The target was a bacterial DUF433 domain-containing protein, or possibly a single domain of it. Its binding site combined helical surfaces with neighbouring loops and offered a mixture of charged, polar and hydrophobic side chains.

Target sequence: MEQTRTNQADADSNVATKYAYITRQSGVRGGNPIVVGTRIGVHDVIGLLQNGETVDTIVIQSFPGLTRAQVYECLAYYEDNRGEIDLLVARQMSSGETS

Starting design, a 94-residue minibinder: SLRKAIKRILSHMMEVLSFINYYYYEEDEEGDEVSEETKKALRKIKKEAKKKFKEFIKEAKKIPDDDDKALKELVKEARKAKREFKRRIKKAVQ

The predicted pose of the binder on its target:
Amino acid sequence: MEQTRTNQADADSNVATKYAYITRQSGVRGGNPIVVGTRIGVHDVIGLLQNGETVDTIVIQSFPGLTRAQVYECLAYYEDNRGEIDLLVARQMSSGETS
Amino acid sequence: SLRKAIKRILSHMMEVLSFINYYYYEEDEEGDEVSEETKKALRKIKKEAKKKFKEFIKEAKKIPDDDDKALKELVKEARKAKREFKRRIKKAVQ
């Protein structure tokens, strides 16, 4: 029995309700979590933090279009979704060739 | 320290890969308007970047852990490589 008709709203049905700056968008980054209004993935931010960047270096140097609030919300999303984000980081860093 | 230098080099690699994926993510859409020439160029740059930054990691491991000057110079070279790869990516997507 199908009971999925109510999940057709495009914007506010999921991530946007809980996070002001994190969303998923069809056709952007494979539908993975992004910072709203950008193509920057949450895993892009988390991967940098895991490799020694700080919130300051991210917003000043790596992704100067992001705010500190957006970066902190990426961390909040990560705490709720560690498995998802860890997989995305691993795929990005190790996909394809080895030498 | 060596650990810090390796993390810095890995962050540069991550930034380049994220920049490529910003413009072209293989799983987004098989857009019938996506230039095969541009896709090919971006795949080539991605391979080259992964190779280059892995070489920086290997070079860092040859430097004594307490030779902060040599490690810092290598990290500086990796940062220059990051900037050059980002420039090449921008040119390829124009």

All structures and binding changes described here were computed predictions, with no experimental observation behind them. In the starting model, the binder's first helix lay against target Asp44, Leu48, Asn51, Ser62, Gln92 and Met93, and the loop after it reached target Arg29 and Arg39. Each trial was made on the running best and compared with it. Mutations always refer to the binder.

Trial 1 introduced Lys54Leu in the second helix, where the lysine only grazed target Glu97. The variant was expected to be a weaker binder than the start. It had no reliable bound pose, and so marginal a contact offered little explanation.

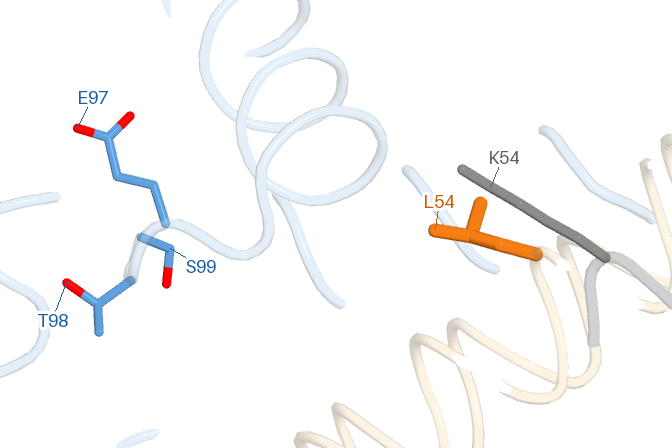
Lys54Leu near target Glu97, Thr98 and Ser99, with the old side chain in gray, the new one in orange and target residues in blue. In every panel, a dashed line is a polar contact in that particular model; the text follows the consensus of the predictions, so the two can differ.

Trial 2 made Leu10Arg in the first helix, replacing a leucine that rested on target Met93. This design scored above the start and became the running best. The arginine kept the Met93 contact and also reached target Asn51, probably because its long chain could cover a hydrophobic surface while presenting a polar tip to the amide.

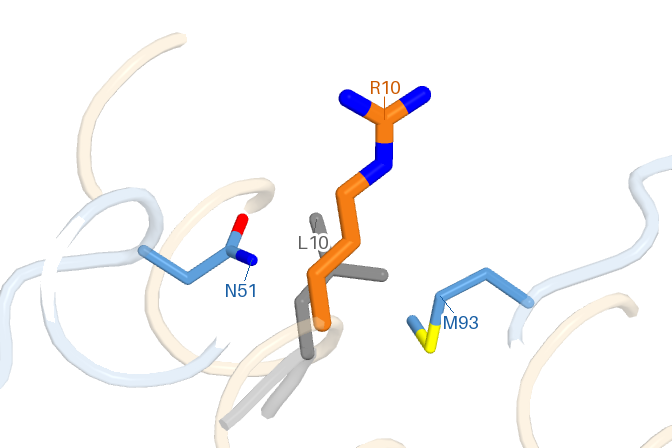
Leu10Arg with target Asn51 and Met93.

In trial 3, Ser18Asp changed a first-helix serine that hydrogen-bonded to target Asp44 and Gln92 and lay against Phe63. A much weaker binder was expected, and no pose could be assigned with confidence. The likely cause was the exchange of a hydroxyl donor for a carboxylate, which would repel Asp44.

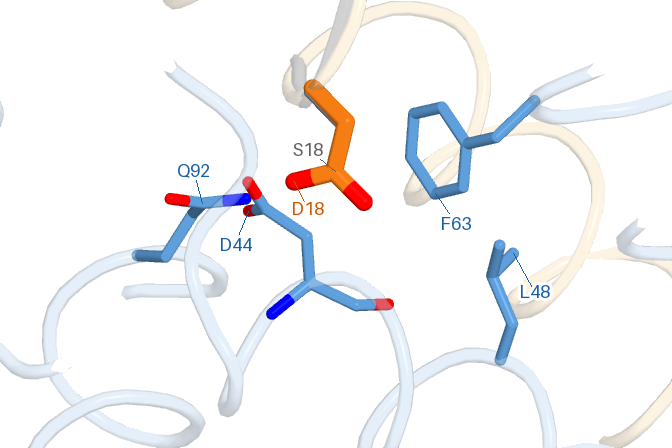
Ser18Asp overlaid on the earlier pose, with target Asp44, Leu48, Phe63 and Gln92.

Trial 4 combined Arg8Val/Met13Leu/Glu15Ser/Glu29Leu. In the first helix, Arg8 had no persistent target contact, Met13 lay on target Met93, and Glu15 touched target Leu48 and Ser62 near the like-charged Glu53. Binder Glu29, in the loop, brushed target Gly27. The combination scored far below the running best. Its placement was uncertain, and the loss could not be traced to any one mutation.

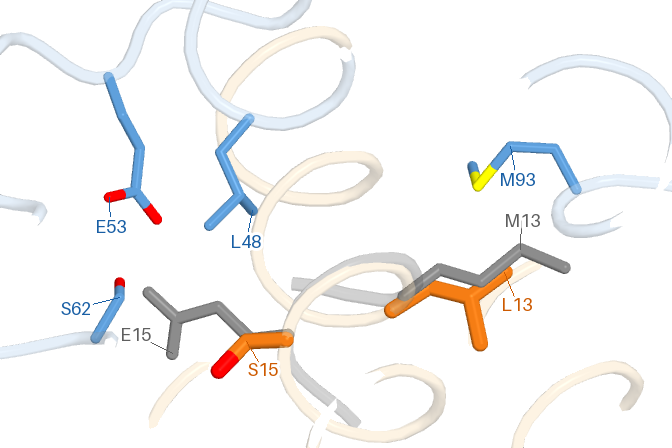
Glu15Ser and Met13Leu with target Leu48, Glu53, Ser62 and Met93.

Trial 5 tested Asn21Arg/Tyr24Glu/Lys50His/Lys54Glu. Asn21 in the first helix touched target Arg29 and hydrogen-bonded to Gln92, while the loop residue Tyr24 skimmed target Arg39. In the second helix, Lys50 lightly touched target Gln92 and Ser94, and Lys54 bonded to the Ser94 backbone. The result was expected to be a weaker binder. Arg21 met Gln92 without the hydrogen bond, Glu24 had no lasting partner, His50 lay on target Ser95, and Glu54 only grazed it. Binder Asp28 also lost contacts with the target loop from Gly27 to Arg29. The missing hydrogen bonds may have mattered, but the mutations were not separated.

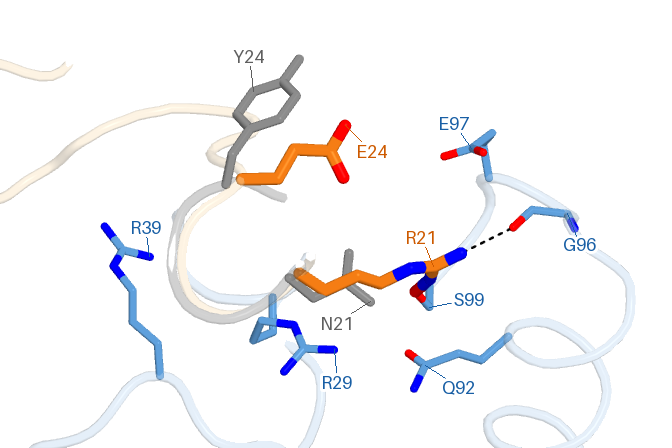
Asn21Arg and Tyr24Glu with target Arg29, Arg39 and Gln92.

Trial 6 made Glu27Gln at a loop position in faint contact with target Gly30. It scored far below the running best and gave no dependable pose. The contacts did not explain so large an effect from so conservative a mutation.

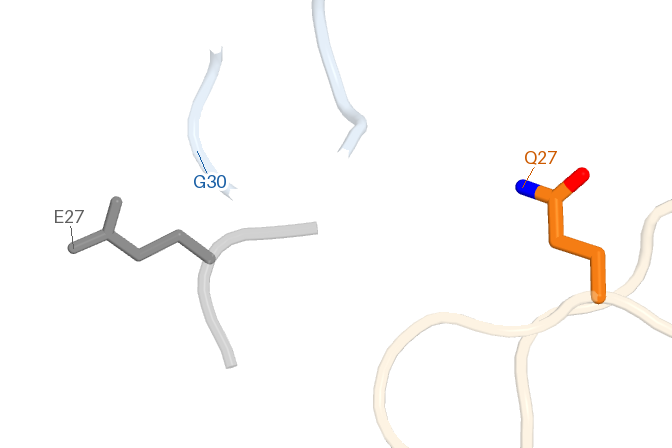
Glu27Gln overlaid on the earlier pose, with target Gly30.

Trial 7 introduced Ser11Leu in the first helix, where the serine sat against target Asn51 and hydrogen-bonded to Glu53. The variant was expected to be a much weaker binder, with no well-defined position on the target. Leucine could not make that bond and was probably too bulky for this close, polar contact.

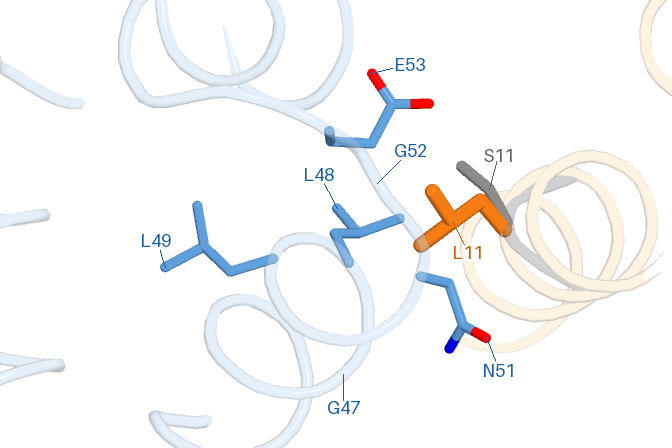
Ser11Leu overlaid on the earlier pose, with target Leu48, Asn51 and Glu53.

In trial 8, Glu15Leu replaced the glutamate that touched target Leu48 and Ser62 close to the acidic Glu53. The design scored below the running best. Leucine retained both packing partners, but binder Leu17 lost contact with target Met93, and binder Tyr25 and Asp28 lost contacts with target Arg29. Removing the like charge was evidently insufficient, perhaps because the interface loosened elsewhere.

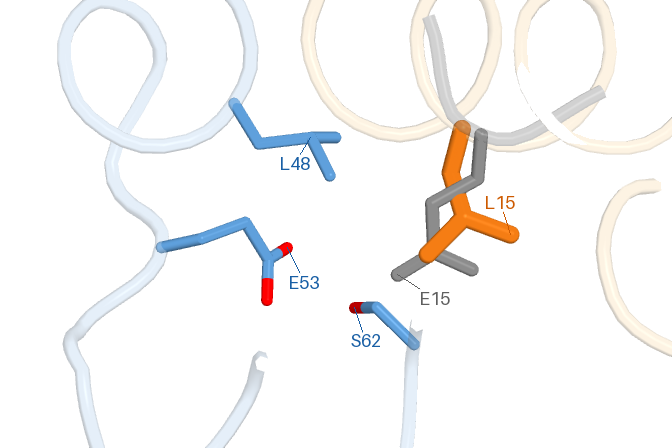
Glu15Leu with target Leu48, Glu53 and Ser62.

Trial 9 made Met13Phe at the first-helix position resting on target Met93. A much weaker binder was expected, and the model did not settle on a pose. A rigid ring may have fitted this surface less readily than flexible, unbranched methionine.

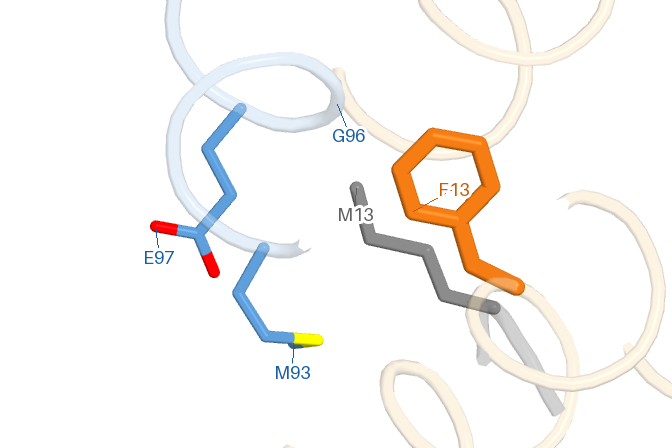
Met13Phe with target Met93, Gly96 and Glu97.

Trial 10 tested Tyr25Trp in the loop, where the tyrosine lay against target Arg29. This variant scored below the running best. Tryptophan only skimmed target Arg29 and Arg39, suggesting that the larger ring could not sit as closely against the arginine.

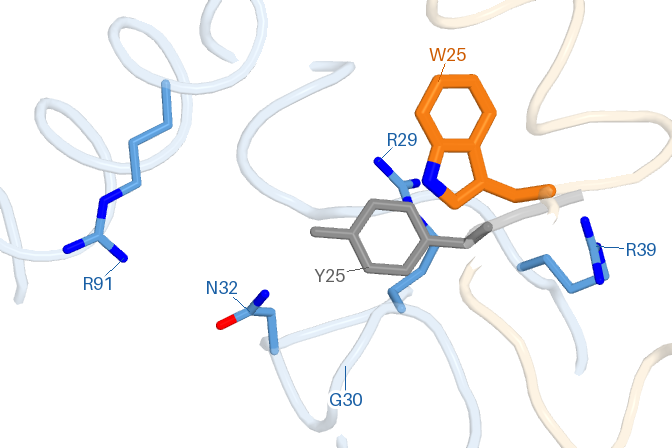
Tyr25Trp with target Arg29, Gly30 and Arg39.

Trial 11 introduced Met14Asn in the middle of the first helix, where methionine covered target Gly47, Leu48 and Met93. The design was expected to be a much weaker binder and had no trustworthy pose. Asparagine was probably too short to cover this largely nonpolar patch, and it is also a poor helix former.

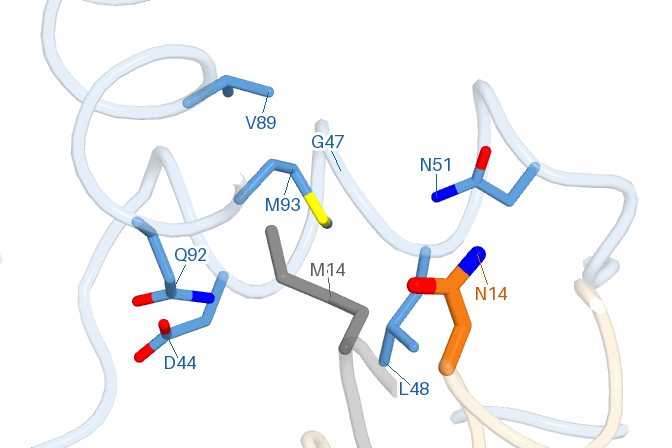
Met14Asn with target Gly47, Leu48, Asn51 and Met93.

Trial 12 made Glu15Tyr, again replacing the glutamate beside target Leu48, Ser62 and Glu53. It scored above the running best and was carried forward. Tyrosine lay on Ser62, and new hydrogen bonds joined binder Arg10 to target Asn51 and binder Lys50 to the target Ser94 backbone. Since leucine had also removed the charge without benefit, the gain probably depended on how the aromatic ring seated the helix.

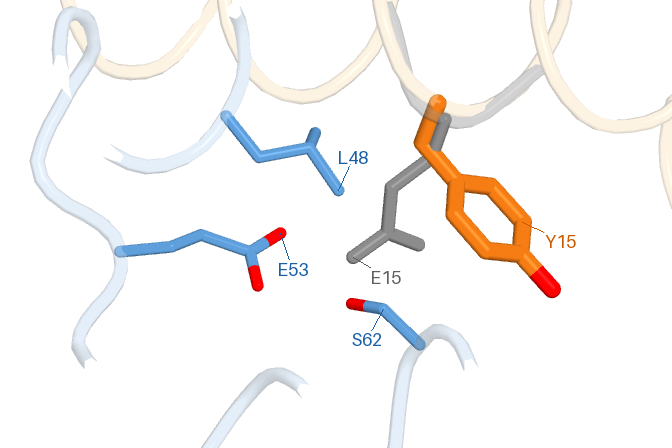
Glu15Tyr with target Leu48, Glu53 and Ser62.

In trial 13, Tyr25Asp changed the loop tyrosine, which then touched target Arg29 and Gly30. The variant was expected to be a stronger binder and became the running best. Aspartate stayed against Arg29 and formed a salt bridge with it, although binder Asp28 no longer packed against target Gly27 and Val28. Charge pairing appeared to suit this arginine better than either aromatic ring had.

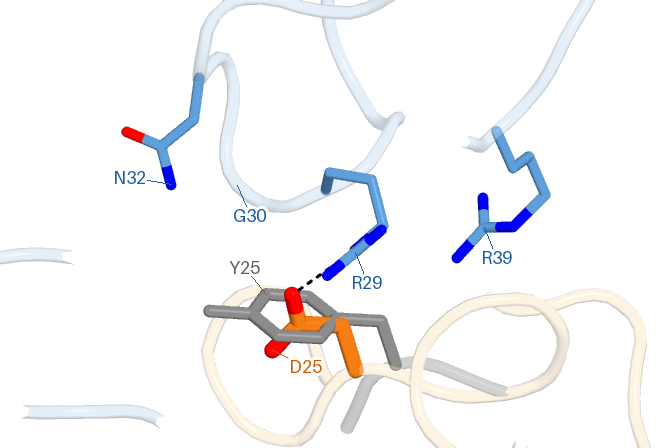
Tyr25Asp with target Arg29, Gly30 and Arg39.

Trial 14 combined Met14His/Leu17Ile/Tyr22Val/Glu27Gln. In the first helix, Met14 contacted target His43, Asp44, Gly47, Leu48 and Met93, Leu17 touched target Gln92 and Met93, and Tyr22 lay on target Arg39 and Ile40, with a backbone hydrogen bond to Arg39. Binder Glu27 in the loop grazed target Asn32 and Arg91. The design scored above the running best, and all four mutations were kept. His14 covered Gly47 and Met93 and hydrogen-bonded to target Asn51, Ile17 retained Gln92, Val22 preserved the tyrosine's contacts, and Gln27 rested on target Gly30. Binder Arg10 lost its contact with Met93. Histidine may have offered both coverage that asparagine lacked and a polar bond, but no single mutation could be credited. Glu27Gln had been strongly unfavourable alone in trial 6, so its effect seemed to depend on the surrounding sequence.

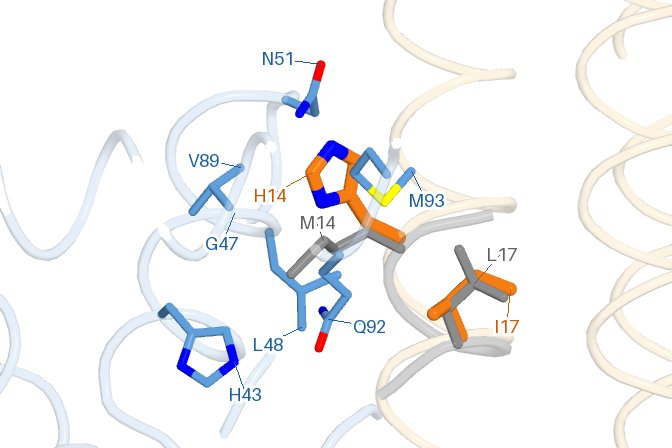
Met14His and Leu17Ile with target Gly47, Asn51, Gln92 and Met93.

Trial 15 tested Ile17Asn/Ser18Glu/Tyr24Glu/Asp25Tyr. Ile17 lay on target Gln92, Ser18 bonded to target Asp44 and Gln92, Tyr24 brushed target Arg39, and Asp25 paired with target Arg29. A much weaker binder was expected, and the pose was unresolved. An acid again faced Asp44 and the aspartate needed for the Arg29 salt bridge was gone; both were plausible causes, though neither was isolated here.

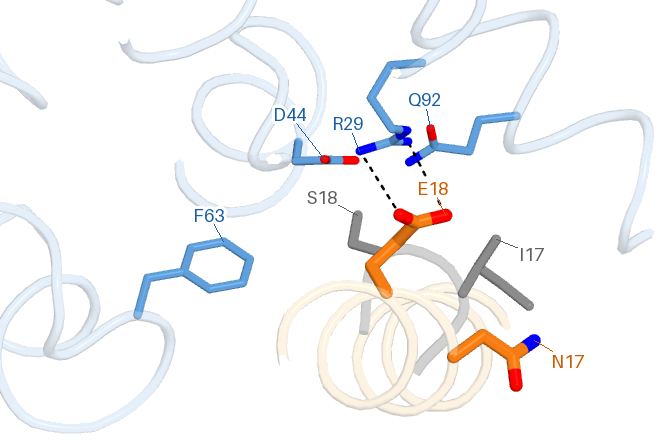
Ser18Glu and Ile17Asn with target Arg29, Asp44, Phe63 and Gln92.

Trial 16 made Glu29Ala in the loop, where the glutamate now rested on target Gly27. It scored far below the running best. The binder shifted, leaving alanine in faint contact with target Arg39. Binder Lys7 gained a hydrogen bond to the target Gln50 backbone, and binder Asp25 gained one to the target Arg29 backbone and a salt bridge to Arg39. However, binder Val22 lost its backbone bond to Arg39 and its packing on Arg39 and Ile40. Glu29 may therefore have helped maintain an alignment for which the new contacts did not compensate.

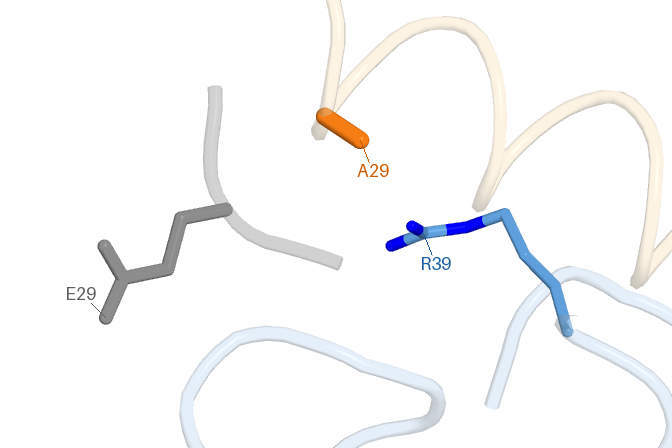
Glu29Ala with target Arg39, the earlier binder overlaid on the new pose.

In trial 17, Arg10Lys replaced the first-helix arginine lying against target Asn51. The variant scored about level with the running best and was not adopted. Lysine made the same contact, suggesting that either long, basic side chain could serve.

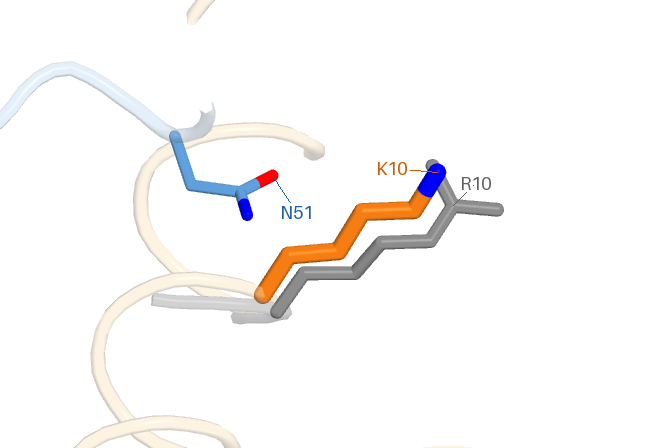
Arg10Lys with target Asn51.

Trial 18 introduced Asp28Val in the loop, where the aspartate hydrogen-bonded to the target Arg29 backbone and formed a salt bridge with Arg39. The design was expected to be a weaker binder. Valine found no stable partner, the pose moved, and the salt bridge from binder Asp25 to Arg29 was also lost. Asp28 had probably anchored the loop for its neighbour as well.

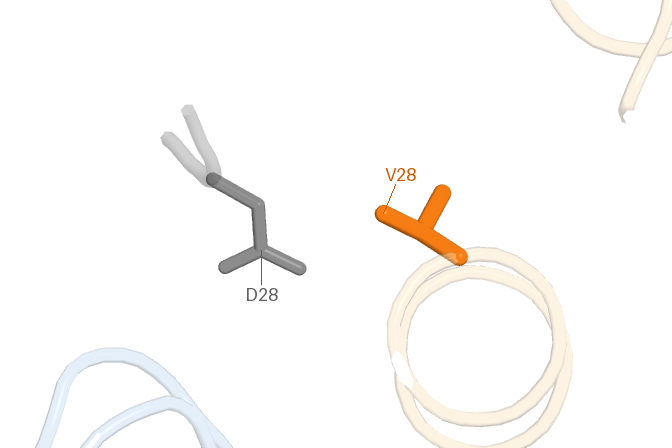
Asp28Val, with the earlier binder overlaid on the new pose and no target residue near enough to be drawn.

The overall best was the design from trial 14, carrying Leu10Arg/Met14His/Glu15Tyr/Leu17Ile/Tyr22Val/Tyr25Asp/Glu27Gln. It was expected to be a much stronger binder than the start, and its interface was modelled with confidence.

Final sequence: SLRKAIKRIRSHMHYVISFINVYYDEQDEEGDEVSEETKKALRKIKKEAKKKFKEFIKEAKKIPDDDDKALKELVKEARKAKREFKRRIKKAVQ

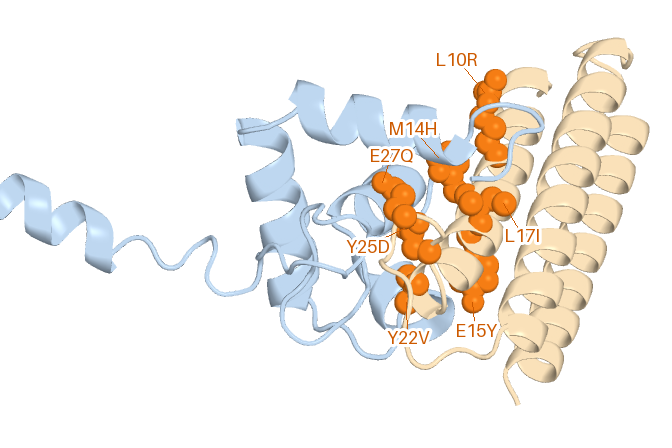
The final complex, with the target in pale blue, the binder in pale orange and side chains that differ from the start as orange spheres.

Taken together, the predictions favoured a closely fitted first helix followed by an acidic loop. Along the binder helix, they favoured a long basic residue at position 10 and serine at 11 beside target Asn51, flexible methionine at 13 on target Met93, and tyrosine at 15 on target Ser62. Position 14 appeared to need enough bulk to cover target Gly47 and Met93, as methionine and histidine did. Ser18 supplied a small hydrogen-bond donor between target Asp44 and Gln92, with binder Ile17 and Asn21 also engaging Gln92. Position 22 held target Arg39 through its backbone and packed on Ile40 with either tyrosine or valine. In the loop, the predictions favoured aspartates at 25 and 28 to pair with target Arg29 and Arg39, and retention of Glu29 against target Gly27. They disfavoured an acid at 18, leucine at 11 or 15, phenylalanine at 13, asparagine at 14, tryptophan at 25, and small nonpolar replacements at 28 or 29. Even lightly engaged positions such as 27 and 54 could not be assumed free to change.